# Side-chain swaps in a nanobody against S-adenosylmethionine decarboxylase proenzyme

The target is S-adenosylmethionine decarboxylase proenzyme.

Target sequence: MNVLGTHVLLELRDCDPELLDDLEYIREELLNAAAQVGAQVVGESFHQFAPQGVTGILSIAESHISIHTWPELGYAAADVFTCGDQTMPDRATESIVAALRCRDPQITQIRRGLSGTRVAELQATH

Starting nanobody, numbered sequentially along the chain: QVQLVQSGGGLVQAGGSLRLSCAASVRVSSINIMGWYRQAPGKQRELVADIFRNGSAYYADSGKGRFTISRDNAKNTVYLQMNRLKPEDTAVYYCHALQLTPPTETAWGQGTQVTVSS

Backbone model:
């Protein structure tokens, strides 16, 4: 337990363009993803862009989930930040990938707040 | 390193049925997406159906209503049941698995020929 937070970056390629442009659907599915990890939602902000695309963020206790979509490219960029030494919020990530019908997801995990302790204890490198 | 071993397939008359099987070297409950793709001669590989770990399944239009994907965790196998086969279903069928790891890991089965005669 040597990190303050775990940040998961999602490259969501080959998603369903209609779902990527549906603000209410994306909002509902991010709320579902937060529920999958037992997170308490404390705020939200979602915007629909012209001609298309959605940006959204859920503030969860000590954390967040965010997304920005490019329906024209079948692509979304998302991130999940959680407190503690979790290697990855697997259920939240899987929920988002499934919700957008993403066929080419890529996941990068970054540990944040290494307070001068053993860097060699990075637990997500597998 | 997931390894996928396919079985099933073969020659069948139009209107017939086949069931394709794909056994995984790891527990299928640990694989986030498993599915089937197919490739006919001279064409690009295309998605046929896939199933997420939560049980959600998706079907391409070409097989919707005729094909059913299912997962058997006890046998560590995913199945594609193909009914009312047509000559245009003739292709090599490939099983595919994706694990949401950083980085994402994928695997392909060896391919199984399905030939539908008129």
């Amino acid at each position: 337990m040597n990190v303050l937070g775990t940040h998961v970056l999602l490259e969501l390629r080959d998603c369903d363009p209609e779902l990527l442009d549906d603000l209410e659907y994306i909002r509902e599915e991010l709320l579902n993803a937060a529920a999958q990890v037992g997170a308490q939602v404390v705020g939200e902000s979602f915007h629909q862009f012209a001609p298309q695309g959605v940006t959204g963020i859920l503030s969860i206790a000590e954390s967040h989930i965010s997304i920005h979509t490019w329906p024209e490219l079948g692509y979304a960029a998302a991130d999940v930040f959680t407190c503690g030494d979790q290697t990855m919020p697997d259920r939240a990530t899987e929920s988002i990938v499934a919700a957008l019908r993403c066929r080419d997801p890529q996941i990068t995990q970054i540990r944040r707040g290494l307070s001068g302790t053993r860097v060699a204890e990075l637990q997500a490198t597998h | 390193q997931v390894q996928l071993v396919q079985s099933g397939g073969g020659l069948v008359q139009a209107g017939g049925s086949l069931r394709l099987s794909c056994a995984a070297s790891v527990r299928v409950s640990s694989i986030n997406i498993m599915g089937w793709y197919r490739q006919a001669p001279g064409k690009q590989r295309e998605l046929v159906a896939d199933i997420f770990r939560n049980g959600s399944a998706y079907y391409a239009d070409s097989g919707k209503g005729r094909f059913t994907i299912s997962r058997d965790n006890a046998k560590n196998t995913v199945y594609l049941q193909m009914n009312r086969l047509k000559p245009e279903d003739t292709a090599v069928y490939y099983c595919h698995a994706l694990q949401l790891t950083p980085p994402t890991e994928t695997a392909w089965g060896q391919g199984t020929q399905v030939t539908v005669s008129s």

All structures and binding effects described here are computed predictions, not measurements.

## Ala57Thr/Thr101Ser

The nanobody's Ala57, in CDR2, grazes target Arg101, and its Thr101, in CDR3, grazes target Ile107. Swapping both is predicted to weaken binding greatly. The mutant has no reliable bound position, a loss that such marginal contacts do not explain.

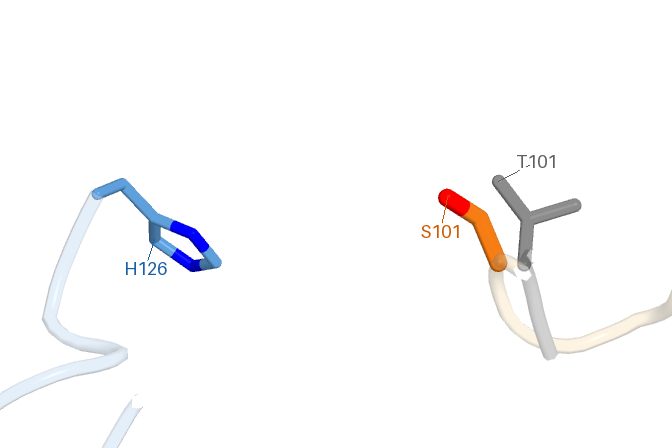
Thr101Ser with target His126, showing the old side chain in gray, the new one in orange and the target in blue. Dashes in these pictures mark polar contacts in a single prediction; the text counts only contacts that most of the models share.

## Leu98Phe/Pro102Glu

In CDR3, Leu98 rests on target Pro105, while Pro102 lies against target Met88, Ile107 and Gln109. The predicted effect is strongly negative, and no convincing complex emerges. Phenylalanine may crowd its site, or glutamate may bring charge onto a largely nonpolar patch.

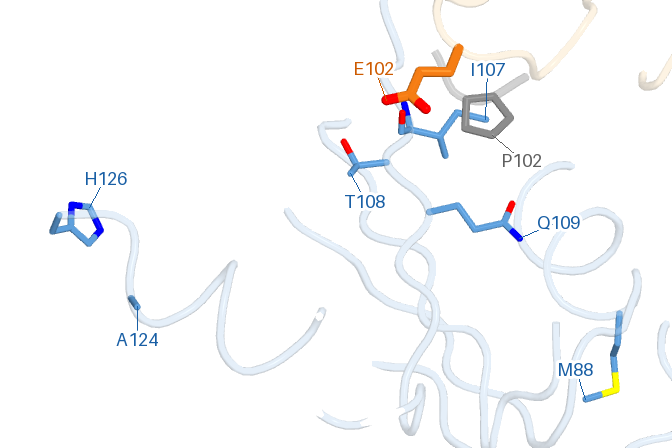
Pro102Glu with target Met88, Ile107, Thr108 and Gln109.

## Phe52Ile/Thr104Val

Phe52 of CDR2 covers target Val97, Ala98 and Arg101. Thr104 of CDR3 touches target Pro105 and Gln106 and hydrogen-bonds to the Pro105 backbone. Predicted affinity is far lower, with the binding mode unresolved. Branched isoleucine may be a poor substitute for a flat ring, though the two swaps are not separated here.

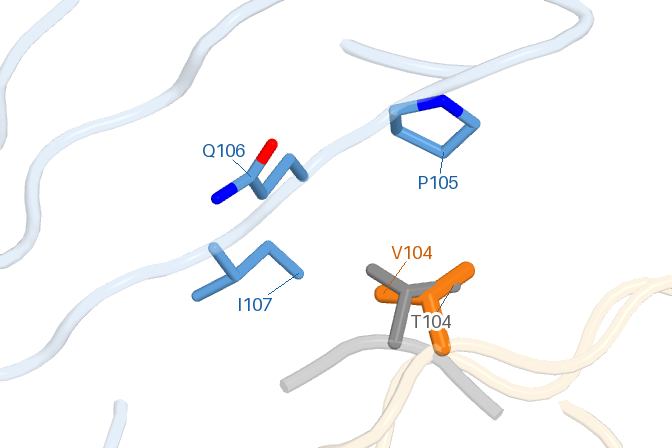
Thr104Val with target Pro105, Gln106 and Ile107.

## Asp50Thr/Thr104Gln

Asp50 of CDR2 forms salt bridges with target Arg101 and Arg103, and Thr104 sits on the target strand at Pro105 and Gln106. This pair is predicted to be very harmful. No dependable placement is found, plausibly because neutral threonine cannot balance the arginines; the longer glutamine may also contribute.

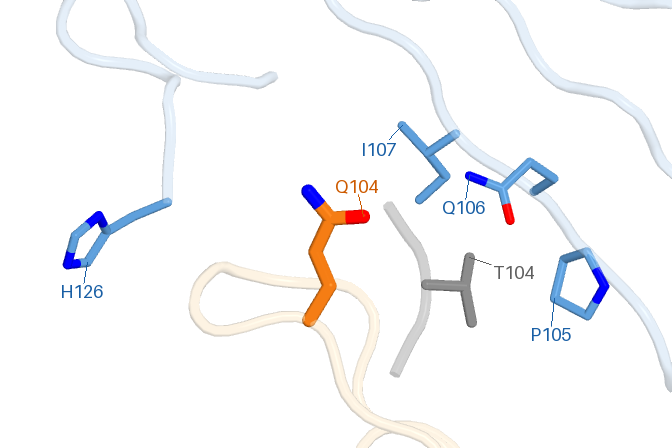
Thr104Gln, overlaid on the earlier design's pose, with target Pro105, Gln106 and Ile107.

## Leu98Val/Leu100Arg

Leu98 contacts target Pro105, while the nanobody's Leu100 fits between the target's helix (Glu94, Val97) and strand (Pro105, Ile107). The swaps are predicted to weaken binding severely, leaving the complex ill-defined. Arginine probably suits this mostly nonpolar groove badly, and valine has less reach than leucine.

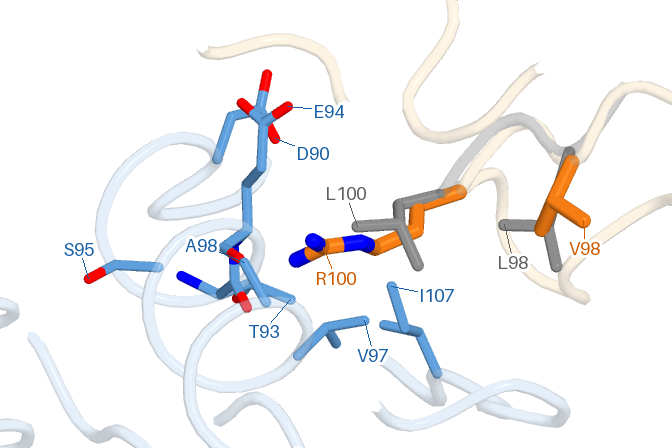
Leu98Val/Leu100Arg, overlaid on the earlier design's pose, with target Thr93, Glu94, Val97 and Ile107.

## Gln99Leu/Thr104Val

Gln99 of CDR3 has no lasting contact with the target, whereas Thr104 touches target Pro105 and Gln106 and bonds to the Pro105 backbone. Predicted affinity is higher, and this mutant becomes the current lead.

Val104 gives up the hydrogen bond and nestles against target Pro105 and Ile107. Similar to threonine in shape but wholly nonpolar, it may suit these neighbors better. Leu99 still makes no steady contact, although it could influence the loop. The result also points to Phe52Ile as the likelier problem in the earlier Val104 mutant.

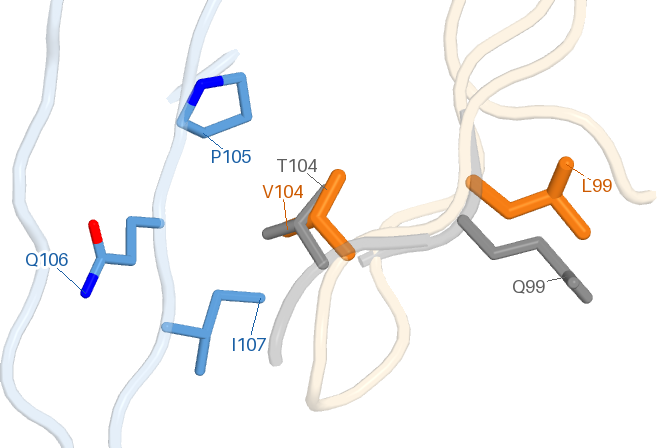
Gln99Leu/Thr104Val with target Pro105, Gln106 and Ile107.

## Phe52Leu/Leu100Ile

The nanobody's Phe52 lies over target Val97, Ala98 and Arg101, and its Leu100 occupies the groove between helix and strand. The predicted effect is heavily negative, with no credible bound arrangement. Both replacements are hydrophobic, which suggests that shape matters at one or both sites.

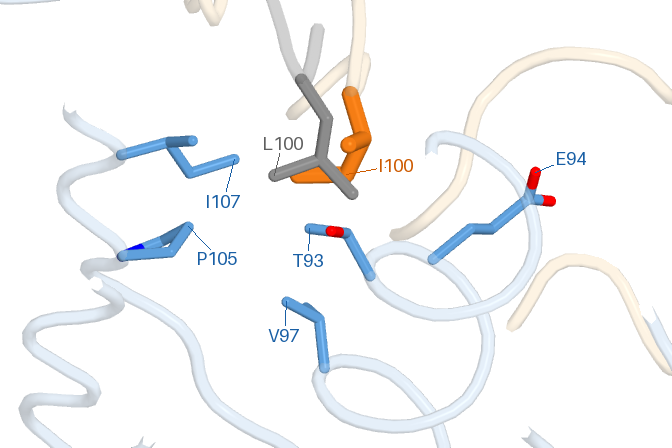
Leu100Ile with target Thr93, Glu94, Val97, Pro105 and Ile107.

## Arg53Asp/Val104Tyr

Arg53 of CDR2 leans on target Glu94 and forms a salt bridge with it; Val104 contacts target Pro105 and Ile107. Predicted affinity is much lower, and the mutant finds no clear docking position. Aspartate likely turns attraction into repulsion, while tyrosine may be too large for valine's place.

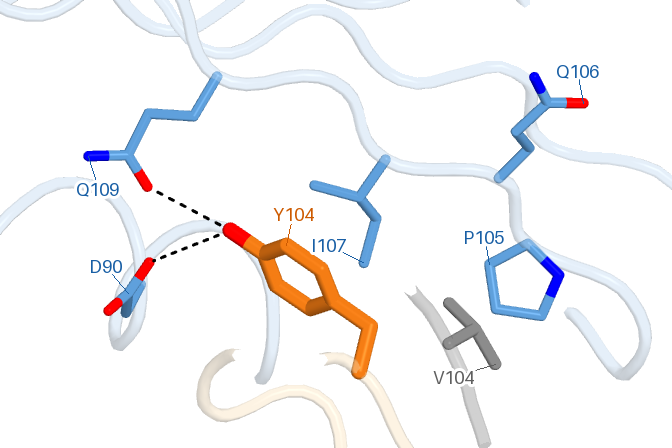
Val104Tyr with target Pro105, Gln106, Ile107 and Gln109.

## Ala57Thr/Pro102Met

In the current lead, Ala57 skims target Arg101, and Pro102 rests only on target Ile107. The combination is predicted to strengthen binding, so both swaps are carried forward.

Met102 spreads across target Met88, Ile107, Thr108 and Gln109, while Thr57 remains peripheral. The long, flexible methionine is the likelier source of the gain, though it is not tested alone. Its wider reach appears to outweigh two losses: Asn32's hydrogen bond to target Glu94 and Val104's packing on target Pro105. Because Thr57 is tolerated here, suspicion for the first mutant's result shifts to Thr101Ser.

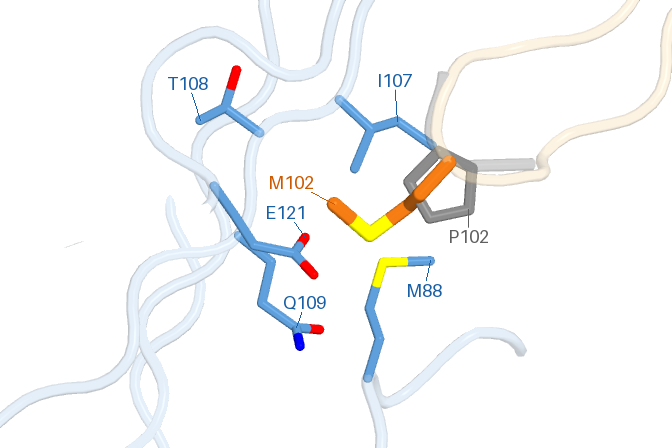
Pro102Met with target Met88, Ile107, Thr108 and Gln109.

## Asn32Ser/Ile33Met

In CDR1, Asn32 now only brushes target Glu94, and Ile33 just reaches target Cys102 and Arg103. These swaps are predicted to be helpful, and the mutant takes over as the current lead.

Ser32 hydrogen-bonds to target Glu94, and Met33 lies along target Arg103. CDR2 gains contacts too: Phe52 with target Cys102, Asn54 with target Ala98, and Ser56 through a backbone hydrogen bond with target Arg101. A compact donor and a longer nonpolar chain may together seat both loops more closely.

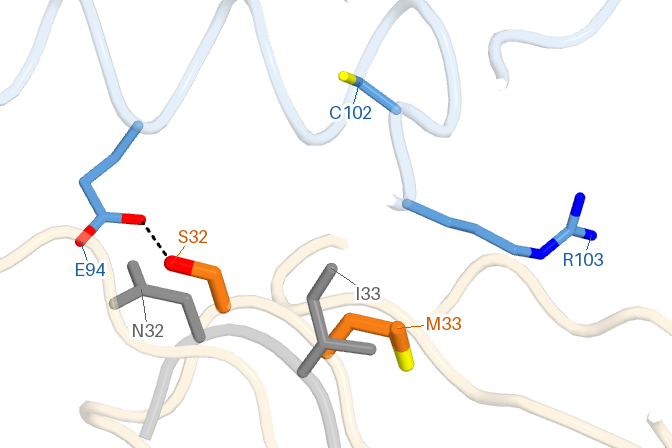
Asn32Ser/Ile33Met with target Glu94, Cys102 and Arg103.

## Phe52Tyr/Met102Gly

Phe52 now contacts target Ala98, Arg101 and Cys102, and Met102 spans target Met88 and Ile107 through Gln109. The pair is predicted to weaken binding sharply.

Tyr52 adds a hydrogen bond to the backbone of target Cys102, but Gly102 scarcely reaches target Met88 and Pro89. Arg53 and Asn54 lose their packing, and Ser56 its backbone bond. Removing methionine's side chain probably costs much, and the added hydroxyl may displace CDR2.

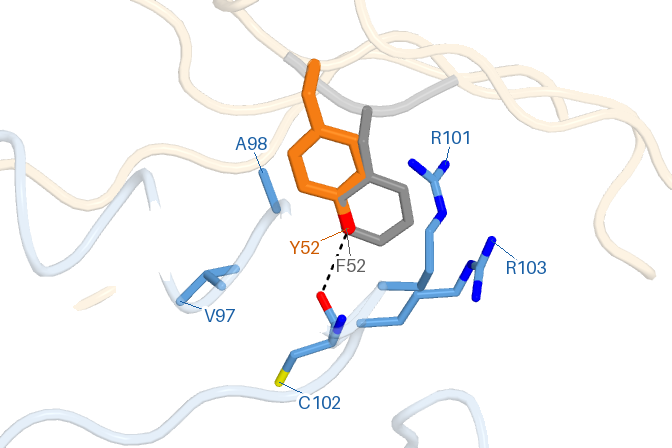
Phe52Tyr with target Val97, Ala98, Arg101 and Cys102.

## Phe52Trp/Leu100His

The nanobody's Phe52 sits by target Arg101, and its Leu100 touches target Thr93, Glu94, Val97, Pro105 and Ile107. The predicted effect is negative.

Trp52 covers more of the target, and His100 hydrogen-bonds to target Thr93 and the Glu94 backbone. However, His100 lets go of target Val97 and Pro105. Met33 leaves target Arg103, and Asp50's salt bridge and Ser56's backbone bond to target Arg101 disappear. The new contacts seem not to repay those they disturb.

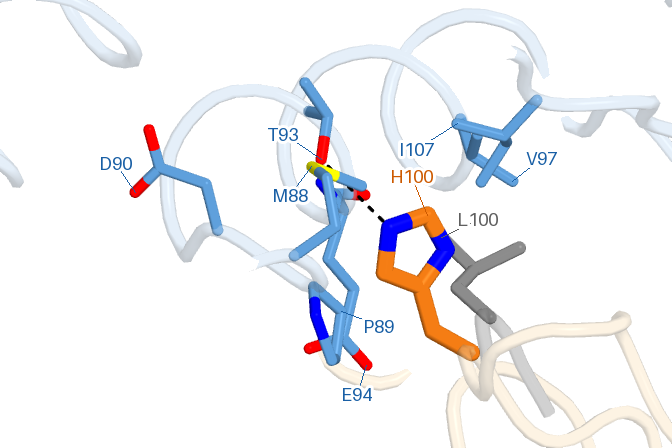
Leu100His with target Thr93, Glu94, Val97 and Ile107.

## Asp50Asn/Tyr58Ser

Asp50 pairs with target Arg101 and Arg103, which Tyr58 of CDR2 touches only lightly. Predicted affinity is far lower, and no trustworthy complex results. Asparagine keeps aspartate's size without its charge, so the salt bridges are the probable loss, though removing tyrosine's ring may matter too.

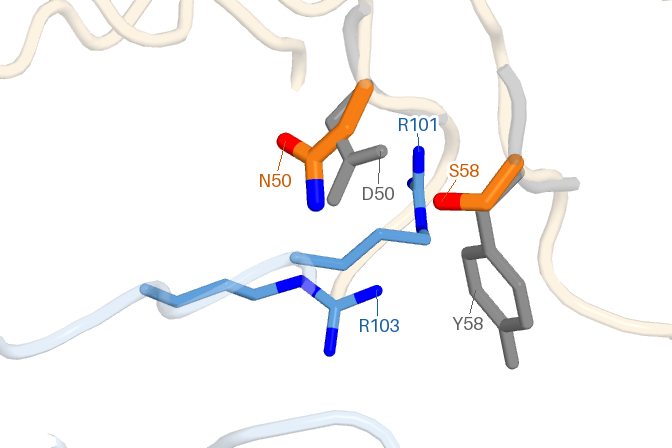
Asp50Asn/Tyr58Ser, overlaid on the earlier design's pose, with target Arg101 and Arg103.

## Phe52Lys/Asn54Ser

Phe52 lies against target Ala98, Arg101 and Cys102, and neighboring Asn54 also meets target Ala98. The swaps are predicted to be highly harmful, leaving the nanobody's position uncertain. Lysine discards the ring and brings positive charge near the target's arginines, a likely mismatch.

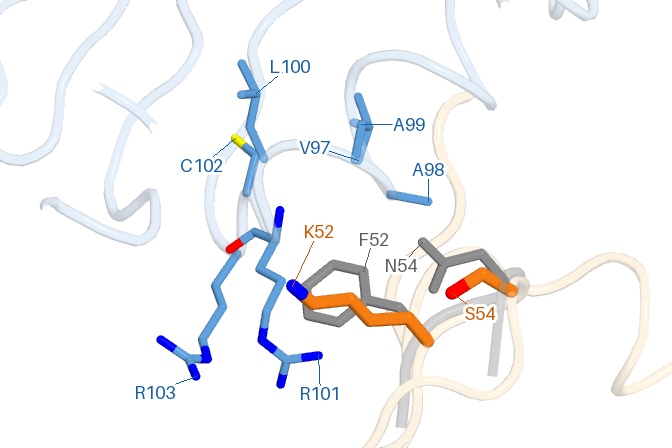
Phe52Lys/Asn54Ser, overlaid on the earlier design's pose, with target Ala98, Arg101, Cys102 and Arg103.

## Leu100Ser/Val104Phe

The nanobody's Leu100 fills the groove, with Val104 beside it on target Pro105 and Ile107. This mutant's predicted affinity is markedly lower.

Ser100 retains only target Glu94, while Phe104 takes over the very residues that leucine touched. Tyr58 gains packing on target Arg101, but Asp50's salt bridge and Ser56's backbone bond to that residue are lost, as is Arg53's packing on target Glu94. Filling the groove from another position apparently shifts the rest of the interface.

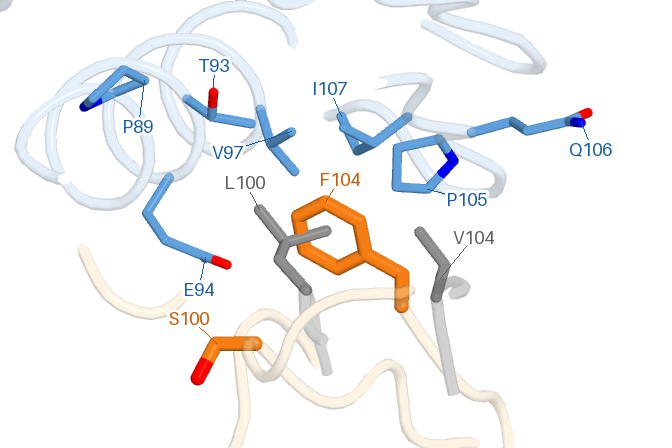
Leu100Ser/Val104Phe with target Thr93, Glu94, Val97, Pro105 and Ile107.

## Asp50Leu/Phe52Tyr

Asp50 bridges target Arg101 and Arg103, next to Phe52's contacts with target Ala98, Arg101 and Cys102. The predicted effect is strongly negative, and no well-defined binding mode remains. Leucine offers the arginines neither charge nor hydrogen bonds, and tyrosine may compound the problem.

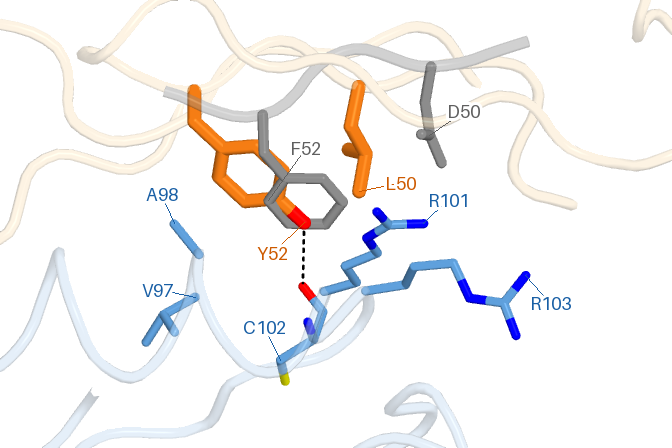
Asp50Leu/Phe52Tyr with target Val97, Ala98, Arg101 and Arg103.

## Leu100Thr/Pro103Leu

The nanobody's Leu100 links the target's helix and strand, whereas Pro103 of CDR3 makes no consistent contact. The swaps are predicted to weaken binding substantially.

Thr100 hydrogen-bonds to target Glu94 and touches target Val97, but no longer reaches the strand. Leu103 finds no steady partner, and Met102 comes away from target Met88, Ile107 and Thr108. Threonine probably underfills the groove, and losing proline may loosen the loop that presents methionine.

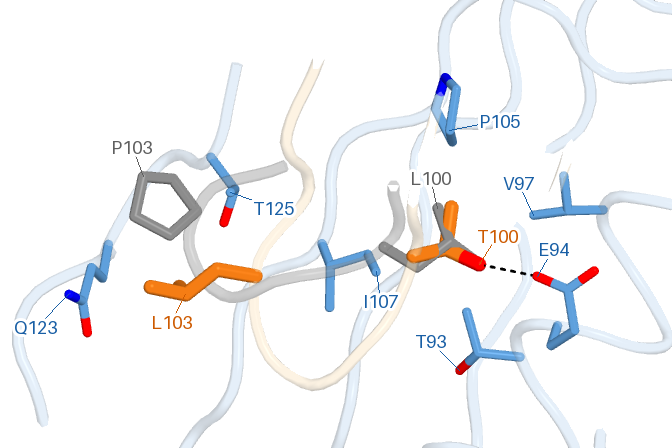
Leu100Thr/Pro103Leu with target Thr93, Glu94, Val97, Pro105 and Ile107.

## Phe52Tyr/Pro103Ser

Phe52 rests on target Ala98, Arg101 and Cys102, while Pro103 has no regular partner on the target. Together the swaps are predicted to be very harmful.

Tyr52 again bonds to the backbone of target Cys102, and Ser103 grazes target Ile107. Met33 and Asn54 lose their packing, and Asp50 its salt bridge to target Arg101. The hydroxyl may gain its bond at its neighbors' expense, though a more flexible CDR3 could also be responsible.

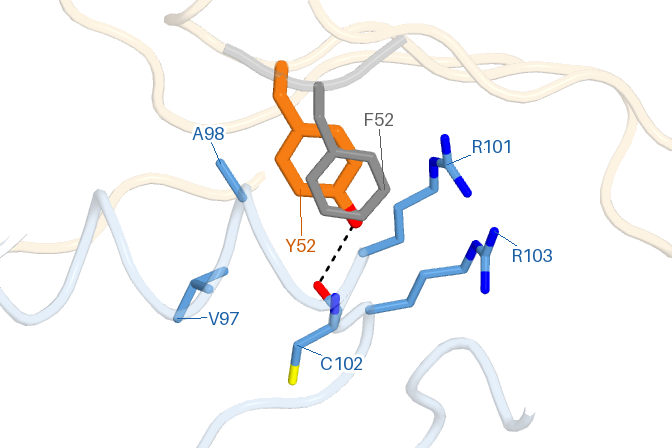
Phe52Tyr with target Ala98, Arg101, Cys102 and Arg103.

## What the target wants from a binder

The best design carries Asn32Ser/Ile33Met/Ala57Thr/Gln99Leu/Pro102Met/Thr104Val. Its predicted affinity is far higher than the starting nanobody's, and its interface is modelled with confidence.

Final sequence: QVQLVQSGGGLVQAGGSLRLSCAASVRVSSISMMGWYRQAPGKQRELVADIFRNGSTYYADSGKGRFTISRDNAKNTVYLQMNRLKPEDTAVYYCHALLLTMPVETAWGQGTQVTVSS

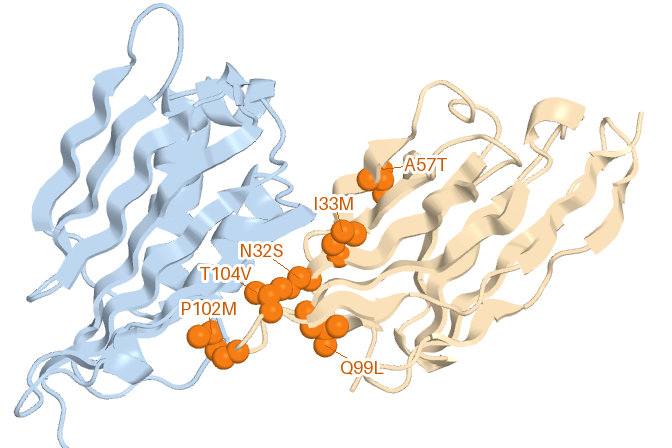
The final complex, with the target pale blue, the nanobody pale orange and the side chains that differ from the start as orange spheres.

Around the target's charged residues, the predictions favor complementary partners. Target Arg101 and Arg103 take the nanobody's acidic Asp50, with Ser56 bonding to the former and Met33 and framework Leu47 lying along the latter. Target Glu94 takes the positive Arg53 and the small donor Ser32. The plain ring of Phe52 covers target Ala98, Arg101 and Cys102.

Along the target's strand, the predictions favor nonpolar side chains of fitting shape. The nanobody's Leu100 fills the groove beside the helix, Leu98 and compact Val104 meet target Pro105, and flexible Met102 extends from target Met88 to Gln109.

Since all swaps come in pairs, individual blame is uncertain. Still, the predictions argue against neutralizing the nanobody's Asp50, reversing Arg53's charge, replacing Phe52 or Leu100 even conservatively, placing glycine or glutamate at 102, putting a ring at 104, or removing Pro103. They do not favor an extra hydrogen bond that comes at the cost of existing packing and salt bridges.